# Fitting a β-sheet to a dehydrogenase domain

This site posed a problem of mixed chemistry. Its helices presented hydrocarbon side chains close to lysines and an aspartate, and an adjoining loop offered backbone hydrogen-bonding groups. A binder had to cover the oily surface while accommodating polar groups that are costly to strip of water.

The target was the NAD-binding domain of an NADP-dependent 3-hydroxyisobutyrate dehydrogenase from an unclassified Candidatus Kentron: MYKAIANEIIYTGSPFSAVAAKLLINLLWFINAASIGEALAIGVKSGIDLPTLRKVIINSCGNSWVAEHDISSIYNGHYDPSFTMKLCCKDLGLIQELSEGLNVPIEMGALAEQIFKRARDIYGEDSPELSIVKHIEEVTSIKLTLDTNA

The starting design was a 92-residue minibinder: MEKLVELIEELMKEEGYDEIIDVLIIKAKEEGEDTYIIAFESIINGEFFALVLNEDNIELYLYKVDISKRSYELISEFDKDDAEEVLDLLNS

Predicted starting complex, target first:
């Protein structure tokens, strides 16, 4: 079960604003996860070993929460199944509705939604959210997992 | 955090909902008044909720949030014993 990122923030808000913030955090997670998958694939094909590639990313301006916390899950091949593709696609769809209602155009979110919908259609609604990286491995014929005895 | 999630799931079950996921805790402060807002989603239906705990008077409210309408609706007010138990877990 994917548990909260617990934050302590001094702010006045409503129940709506709190849920909107949760959706925005997830939007960034979805975009970062998709882009990290692509970066890892390019890095591997460029001859960079996986441990070095992670170190370069997390010690640079390319760092993010996803880089620090989810690259290790990708390398272990153990995707947390608690947050499913169904939920990813639902959140991305609601983010699109919210942006339209607020007149804030989104482009990265729209592309992320396409990526997640494709993974949902290939791997099923109940597949873990990081399955988008599995798709990258398959279409590029690379491996983003470390040998467990390495 | 696990105990807090378990307590929230018990409270949600009393209101007829299922297990929760993707919990975000926000501590809000305005002019010396402290409030916790706990945003989360139900697993089966994907509905959005917020628990609002006013720390000063120990009140705990459950809201259902509609993102499409940009609105929220009060569903329940829990008793003070439940509110204090949630507060104790938030502070532990």
């Amino acid at each position: 079960m994917y548990k909260a990122i617990a934050n302590e923030i001094i702010y006045t808000g409503s129940p709506f604003s709190a849920v909107a913030a949760k959706l925005l955090i997830n939007l960034l997670w979805f975009i970062n996860a998709a882009s990290i998958g692509e970066a890892l694939a390019i890095g591997v094909k460029s001859g960079i070993d996986l441990p070095t590639l992670r170190k370069v990313i997390i010690n640079s301006c390319g760092n993010s929460w996803v880089a620090e916390h989810d690259i290790s899950s990708i390398y272990n091949g153990h995707y947390d199944p608690s947050f499913t593709m169904k939920l990813c696609c639902k959140d991305l769809g609601l983010i699109q509705e919210l942006s339209e209602g607020l007149n804030v155009p989104i482009e990265m979110g729209a592309l992320a939604e396409q990526i997640f919908k494709r993974a949902r259609d290939i791997y099923g609604e109940d597949s873990p959210e990081l399955s988008i990286v599995k798709h990258i491995e398959e279409v590029t014929s690379i491996k983003l997992t470390l040998d467990t005895n390495a | 955090m696990e105990k807090l999630v378990e307590l929230i799931e018990e409270l949600m079950k009393e209101e007829g909902y299922d297990e929760i996921i993707d919990v975000l805790i926000i501590k809000a402060k305005e002019e010396g008044e402290d409030t916790y807002i706990i945003a989360f989603e139900s697993i089966i239906n994907g509905e959005f909720f917020a628990l609002v705990l006013n720390e000063d008077n120990i009140e705990l409210y459950l809201y259902k949030v509609d993102i499409s309408k940009r609105s929220y609706e009060l569903i329940s007010e829990f008793d003070k014993d439940d509110a204090e138990e949630v507060l104790d877990l938030l502070n532990s």

All structures and binding outcomes were computed, not measured. Each variant was made from, and compared with, the best design so far, called the reference.

## The first strand and the rim

In the variant changing E to F at position 30, the binder's predicted hold on the target was stronger. The glutamate, on the first strand, had rested against target T12. The phenylalanine instead covered target S14 and P15, while binder K29 gained a backbone hydrogen bond to target G13. Proline offers a good surface for an aromatic ring, which may explain the gain. This variant became the reference.

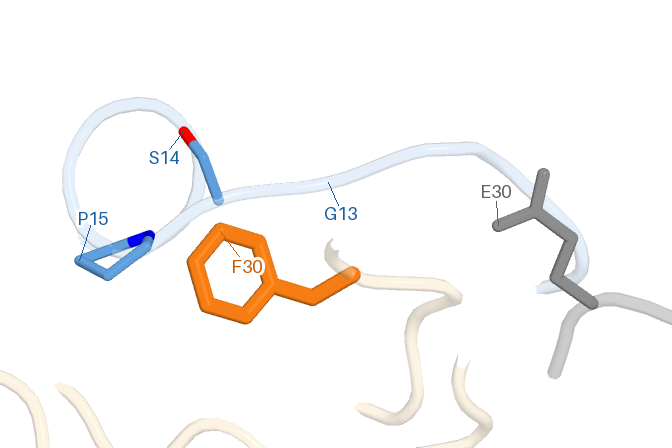
E to F at position 30 near target G13, S14 and P15, with the old binder laid onto the new pose, the old side chain gray, the new one orange and target residues blue. Here and below, any dashes link polar atoms that lie close in one sampled model; only those that persist from model to model count as bonds in the text.

Given R to M at position 70, the model expected essentially unaltered binding, and the reference stayed. Both side chains, on the fifth strand, lay against target F16, L98, G101 and L102. Arginine's hydrocarbon stem therefore seemed to matter more than its charge.

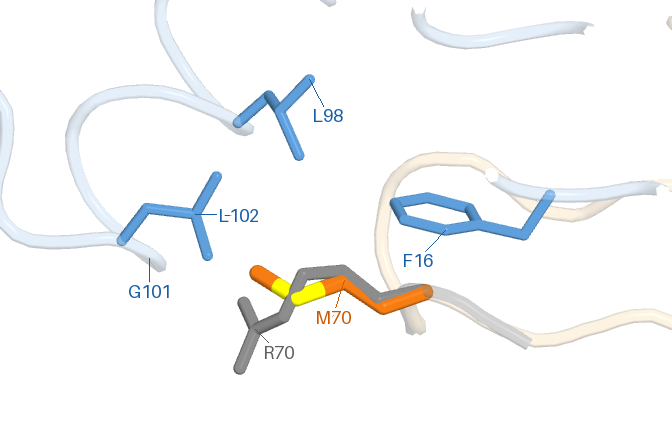
R to M at position 70, with target F16, L98, G101 and L102.

All told, the variant with K to Q at position 27 was predicted to bind no differently, and was set aside. Either first-strand residue only grazed target N7, E8 and I9, so removing the charge probably cost little. Binder E41 lost a salt bridge to target K90 without evident penalty.

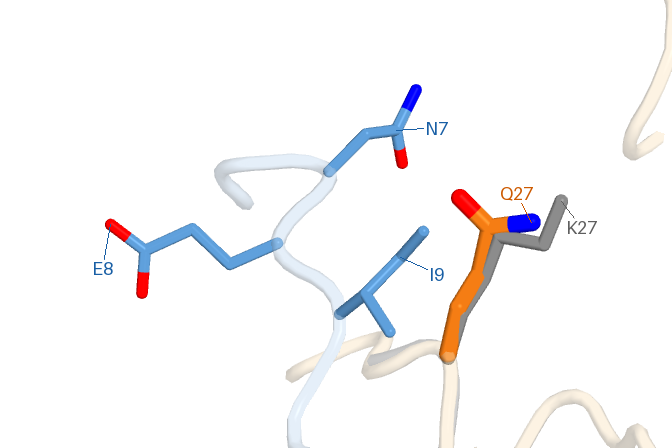
K to Q at position 27, with target N7, E8 and I9.

## The charged patch and its surroundings

With I to V at position 26 and F to Q at position 48, the modelled complex seemed more tightly bound. On the first strand, position 26 traded target Y11 and A18 for I10 and T12. On the third, F48 had touched target V19, K22, L23 and L94; Q48 retained V19 and L94 and hydrogen-bonded to K22. An amide plausibly suited a partly covered lysine better than a ring did, although neither change was tested alone. Both entered the reference.

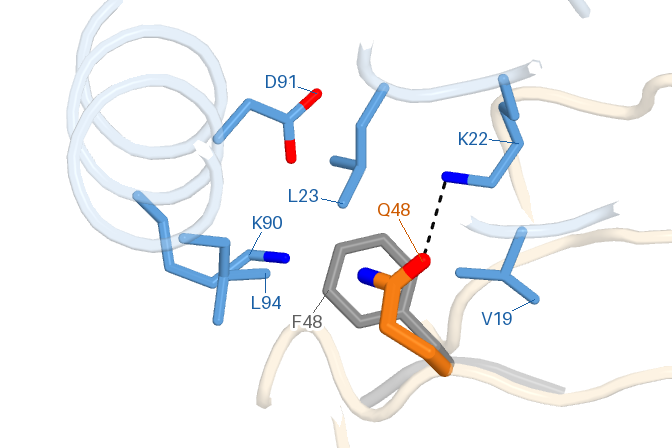
F to Q at position 48, with target V19, K22, L23, K90, D91 and L94.

In the variant changing D to E at position 22, the computed hold was weaker. This loop residue kept its salt bridge to target K22 and hydrogen bond to target N26, and even added a bridge to target K90. However, binder I21 lost target F83, and binder A39 lost target K22. The longer side chain may have disturbed neighboring packing, and the aspartate was retained.

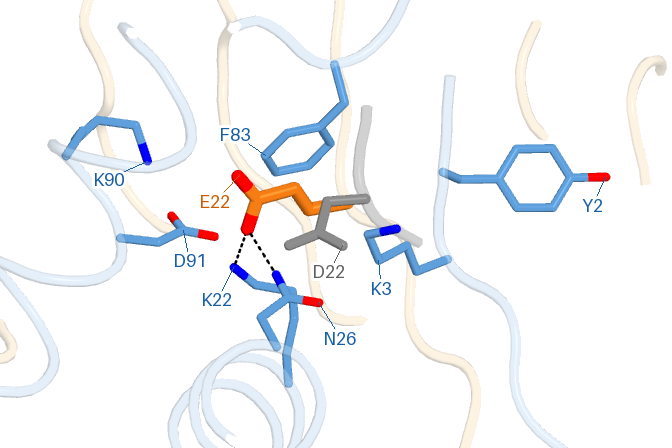
D to E at position 22, with target residues including K22, N26, F83, K90 and D91.

Given K to Q at position 27, I to E at position 44 and S to P at position 68, the model expected improved binding. Position 27 loosened its contact with target I9. In the loops, E44 formed a backbone-mediated hydrogen bond with target K86, which isoleucine had only brushed, and P68 settled against target E97, which serine had scarcely reached. Since Q27 alone had been neutral earlier, the loop changes were the likelier contributors. All three were carried forward.

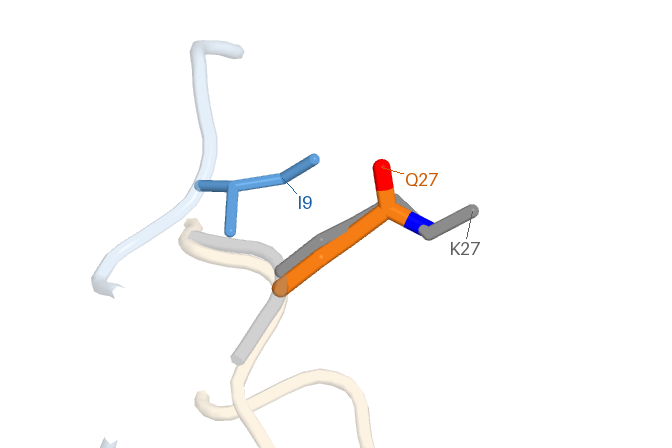
K to Q at position 27, with target I9.

All told, the variant with K to A at position 29, F to Y at position 30 and Q to H at position 48 was predicted to bind far more weakly. Positions 29 and 30 kept their contacts, but H48 hydrogen-bonded to target D91 instead of K22 and exchanged target L94 for L23. Binder A28 and R70 also lost their contacts with target G13 and G101, respectively. Leaving the lysine without its amide partner may have hurt, but the three effects could not be separated, and none was kept.

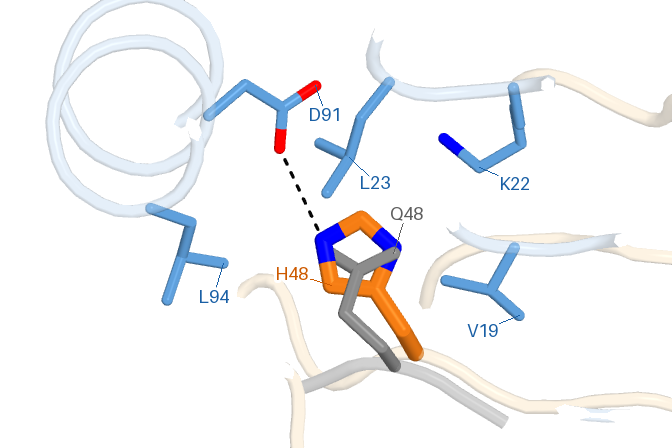
Q to H at position 48, with target V19, K22, L23, D91 and L94.

With I to V at position 21, E to K at position 41 and R to L at position 70, the modelled complex seemed more loosely bound. The shorter V21 gave up snug loop contacts with target S82 and F83. On the second strand, K41 paired with target D91 but placed a positive charge beside target K22, the glutamate's former partner. L70 lost target L98 and the hydrogen bond to the target G101 backbone. Any of these could have contributed, and the reference stood.

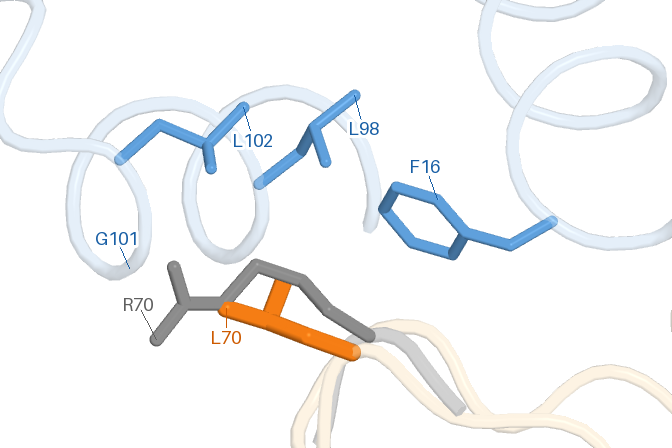
R to L at position 70, with target F16, L98, G101 and L102.

## Along the strands

In the variant changing I to V at position 25, the predicted hold was about the same. This first-strand isoleucine had no steady target contact, and valine merely skimmed target E8. Trimming a methyl group there apparently mattered little, and the change was not adopted.

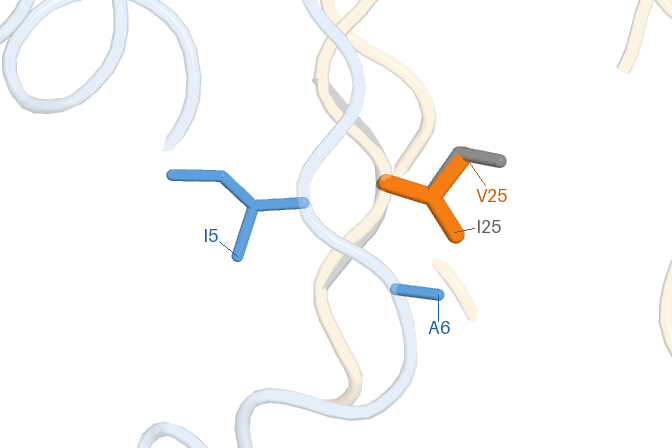
I to V at position 25, with target I5 and A6.

Given I to F at position 21 and I to Y at position 37, the model expected greatly diminished binding. F21 added contact with target L87. On the second strand, I37 had touched target S14 and A18; Y37 also reached P15 and hydrogen-bonded to the G13 backbone. Meanwhile binder A28 and K29 lost target G13, and binder F30 lost target S14. The bulky tyrosine may have pushed the first strand off the target loop, though F21 could have shared the blame. Both were discarded.

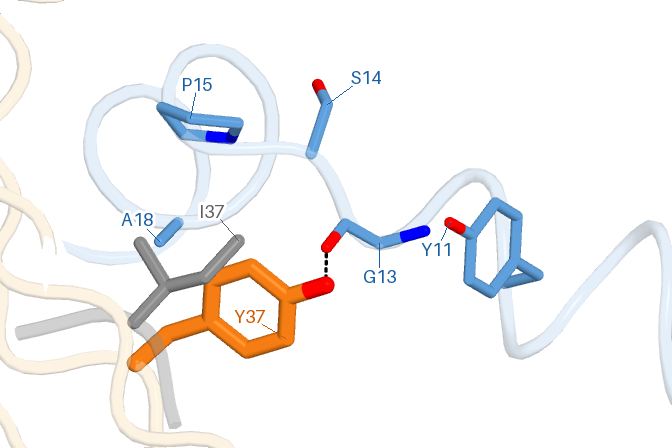
I to Y at position 37, with target Y11, G13, S14, P15 and A18.

All told, the variant with S to A at position 71 was predicted to bind much as before, leaving the reference in place. Both fifth-strand residues made only glancing contact with target F16, so the hydroxyl seemed dispensable.

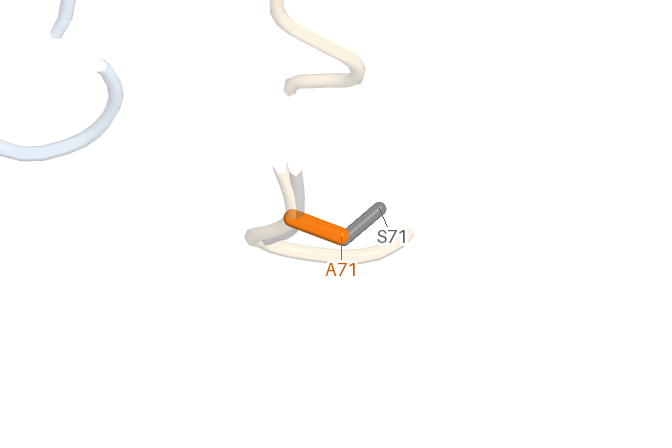
S to A at position 71, with no target residue close enough to be drawn.

With F to T at position 40, the modelled complex seemed more loosely bound, and phenylalanine stayed. Neither second-strand residue did more than graze target K22, so direct contacts did not explain the result. Binder E41 lost target F83 and binder Y72 lost target F16, suggesting that the ring had helped support the binder's own sheet.

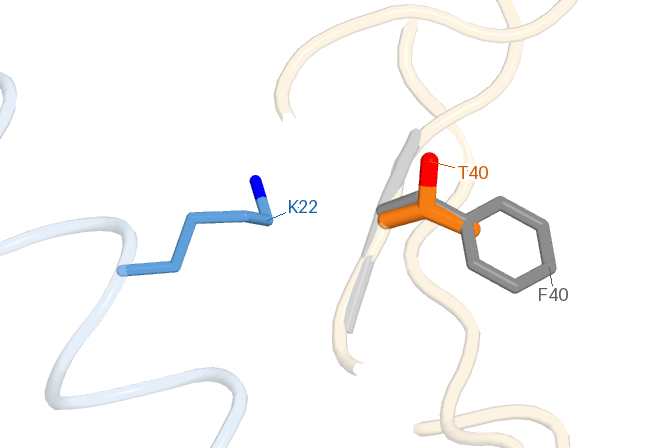
F to T at position 40, with target K22.

## The sheet face and the binder's amino terminus

In the variant changing M to I at position 1 and Q to T at position 48, the computed hold was weaker. Position 1 went from no steady contact to a faint one with target I5. T48 kept target V19 but lost L94 and the hydrogen bond to K22. Threonine was probably too short to do glutamine's work, though its effect was not isolated. The reference was retained.

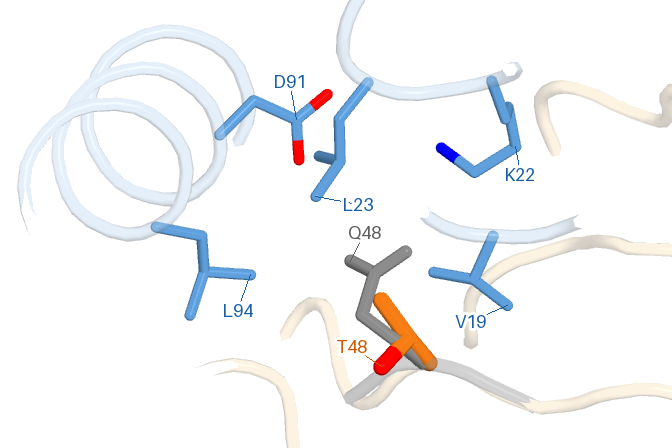
Q to T at position 48, with target V19, K22, L23, D91 and L94.

Given M to E at position 1 and V to I at position 65, the model expected roughly unaltered binding. E1 hardly reached target I5, while I65, on the fourth strand, covered target P15, F16 and V19 just as valine had. Small gains and losses elsewhere may have cancelled, and neither change was kept.

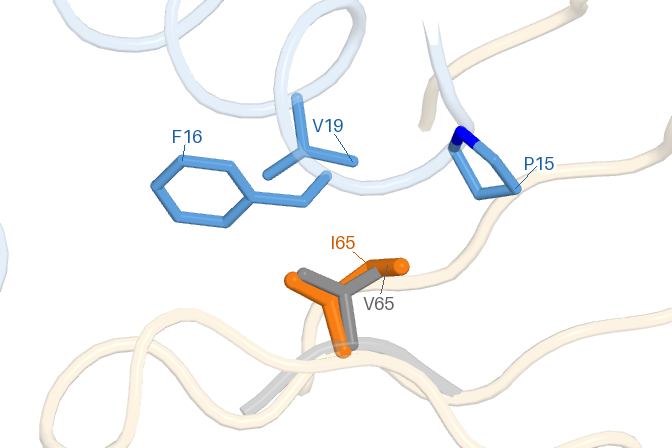
V to I at position 65, with target P15, F16 and V19.

All told, the variant with L to M at position 24 was predicted to bind about equally well, so leucine remained. On the first strand, methionine preserved contact with target A21 and K22 but lost I25. A flexible hydrophobic side chain appeared to be an adequate substitute.

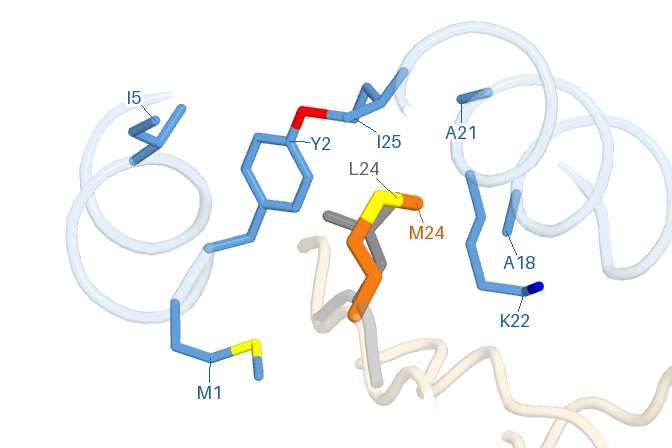
L to M at position 24, with target residues including A21, K22 and I25.

With F to L at position 40 and E to R at position 44, the modelled complex seemed more loosely bound. L40 remained marginal to target K22, and R44 lost the hydrogen bond with target K86. As with T40, binder E41 left target F83, and new bonds to target K90 did not compensate. Removing the ring or placing a positive charge near lysines could each have been responsible. Neither change survived.

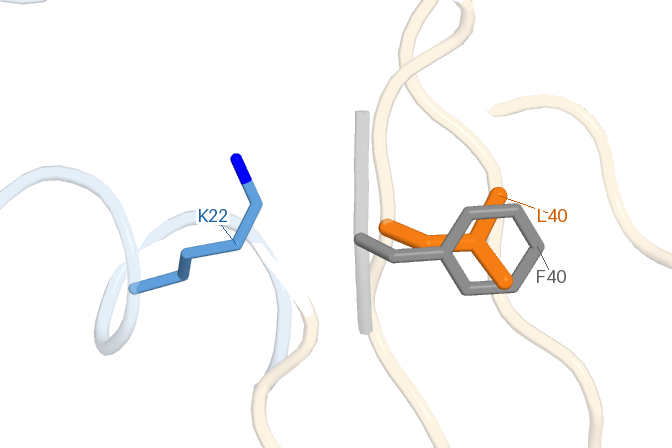
F to L at position 40, with target K22.

In the variant changing M to I at position 1, L to I at position 24 and A to I at position 28, the predicted hold was far weaker. I1 made no steady contact, I24 kept target A21, K22 and I25, and I28 added target Y11 to G13. Binder Y72 lost target F16, but the contacts did not account for so large a drop. Branched side chains may have crowded the first strand, and the reference stood.

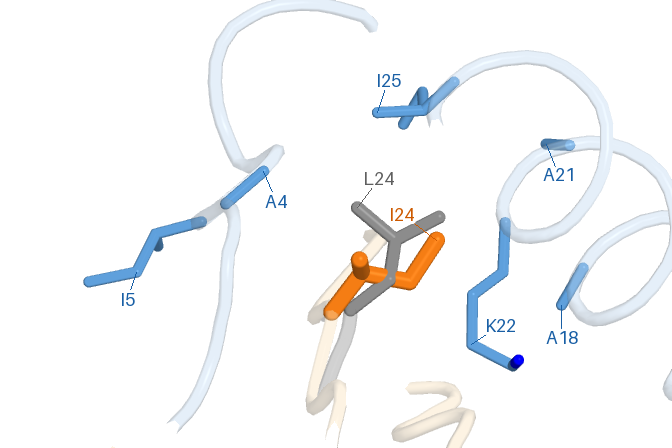
L to I at position 24, with target residues including A21, K22 and I25.

## What the site asked of a binder

The best design carried V26, Q27, F30, E44, Q48 and P68. It was predicted to bind far better than the start, with a confidently modelled interface: MEKLVELIEELMKEEGYDEIIDVLIVQAKFEGEDTYIIAFESIENGEQFALVLNEDNIELYLYKVDIPKRSYELISEFDKDDAEEVLDLLNS

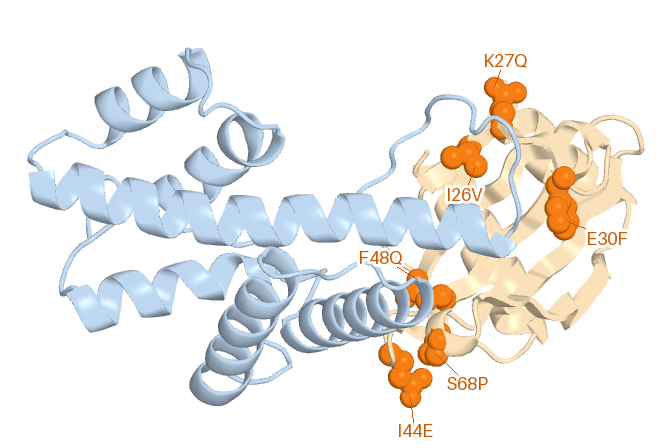
The final complex, with the target pale blue, the binder pale orange and side chains differing from the start as orange spheres.

The predictions favored hydrophobic cover over the target's S14 to V19 stretch, supplied by an aromatic ring at binder position 30, compact side chains at 37, 39, 50 and 65, and tyrosines at 63 and 72. Binder I67 and a long side chain at 70, arginine or methionine, extended that cover to target L98, while leucine or methionine served at binder 24. The best design also paired the binder's backbone at 29 with target G13, beside a small A28.

Around target K22, the predictions favored polar partners of suitable reach: binder D22, E41 and Q48. Binder I21, E44 and P68 completed the rim, although several of these preferences rested on combined changes. The models argued against lengthening D22 or replacing F40, and less conclusively against added bulk at binder 28 or 37 and positive charge at 41 or 44. Extra contacts were no guarantee of better predicted binding, especially when they displaced existing ones.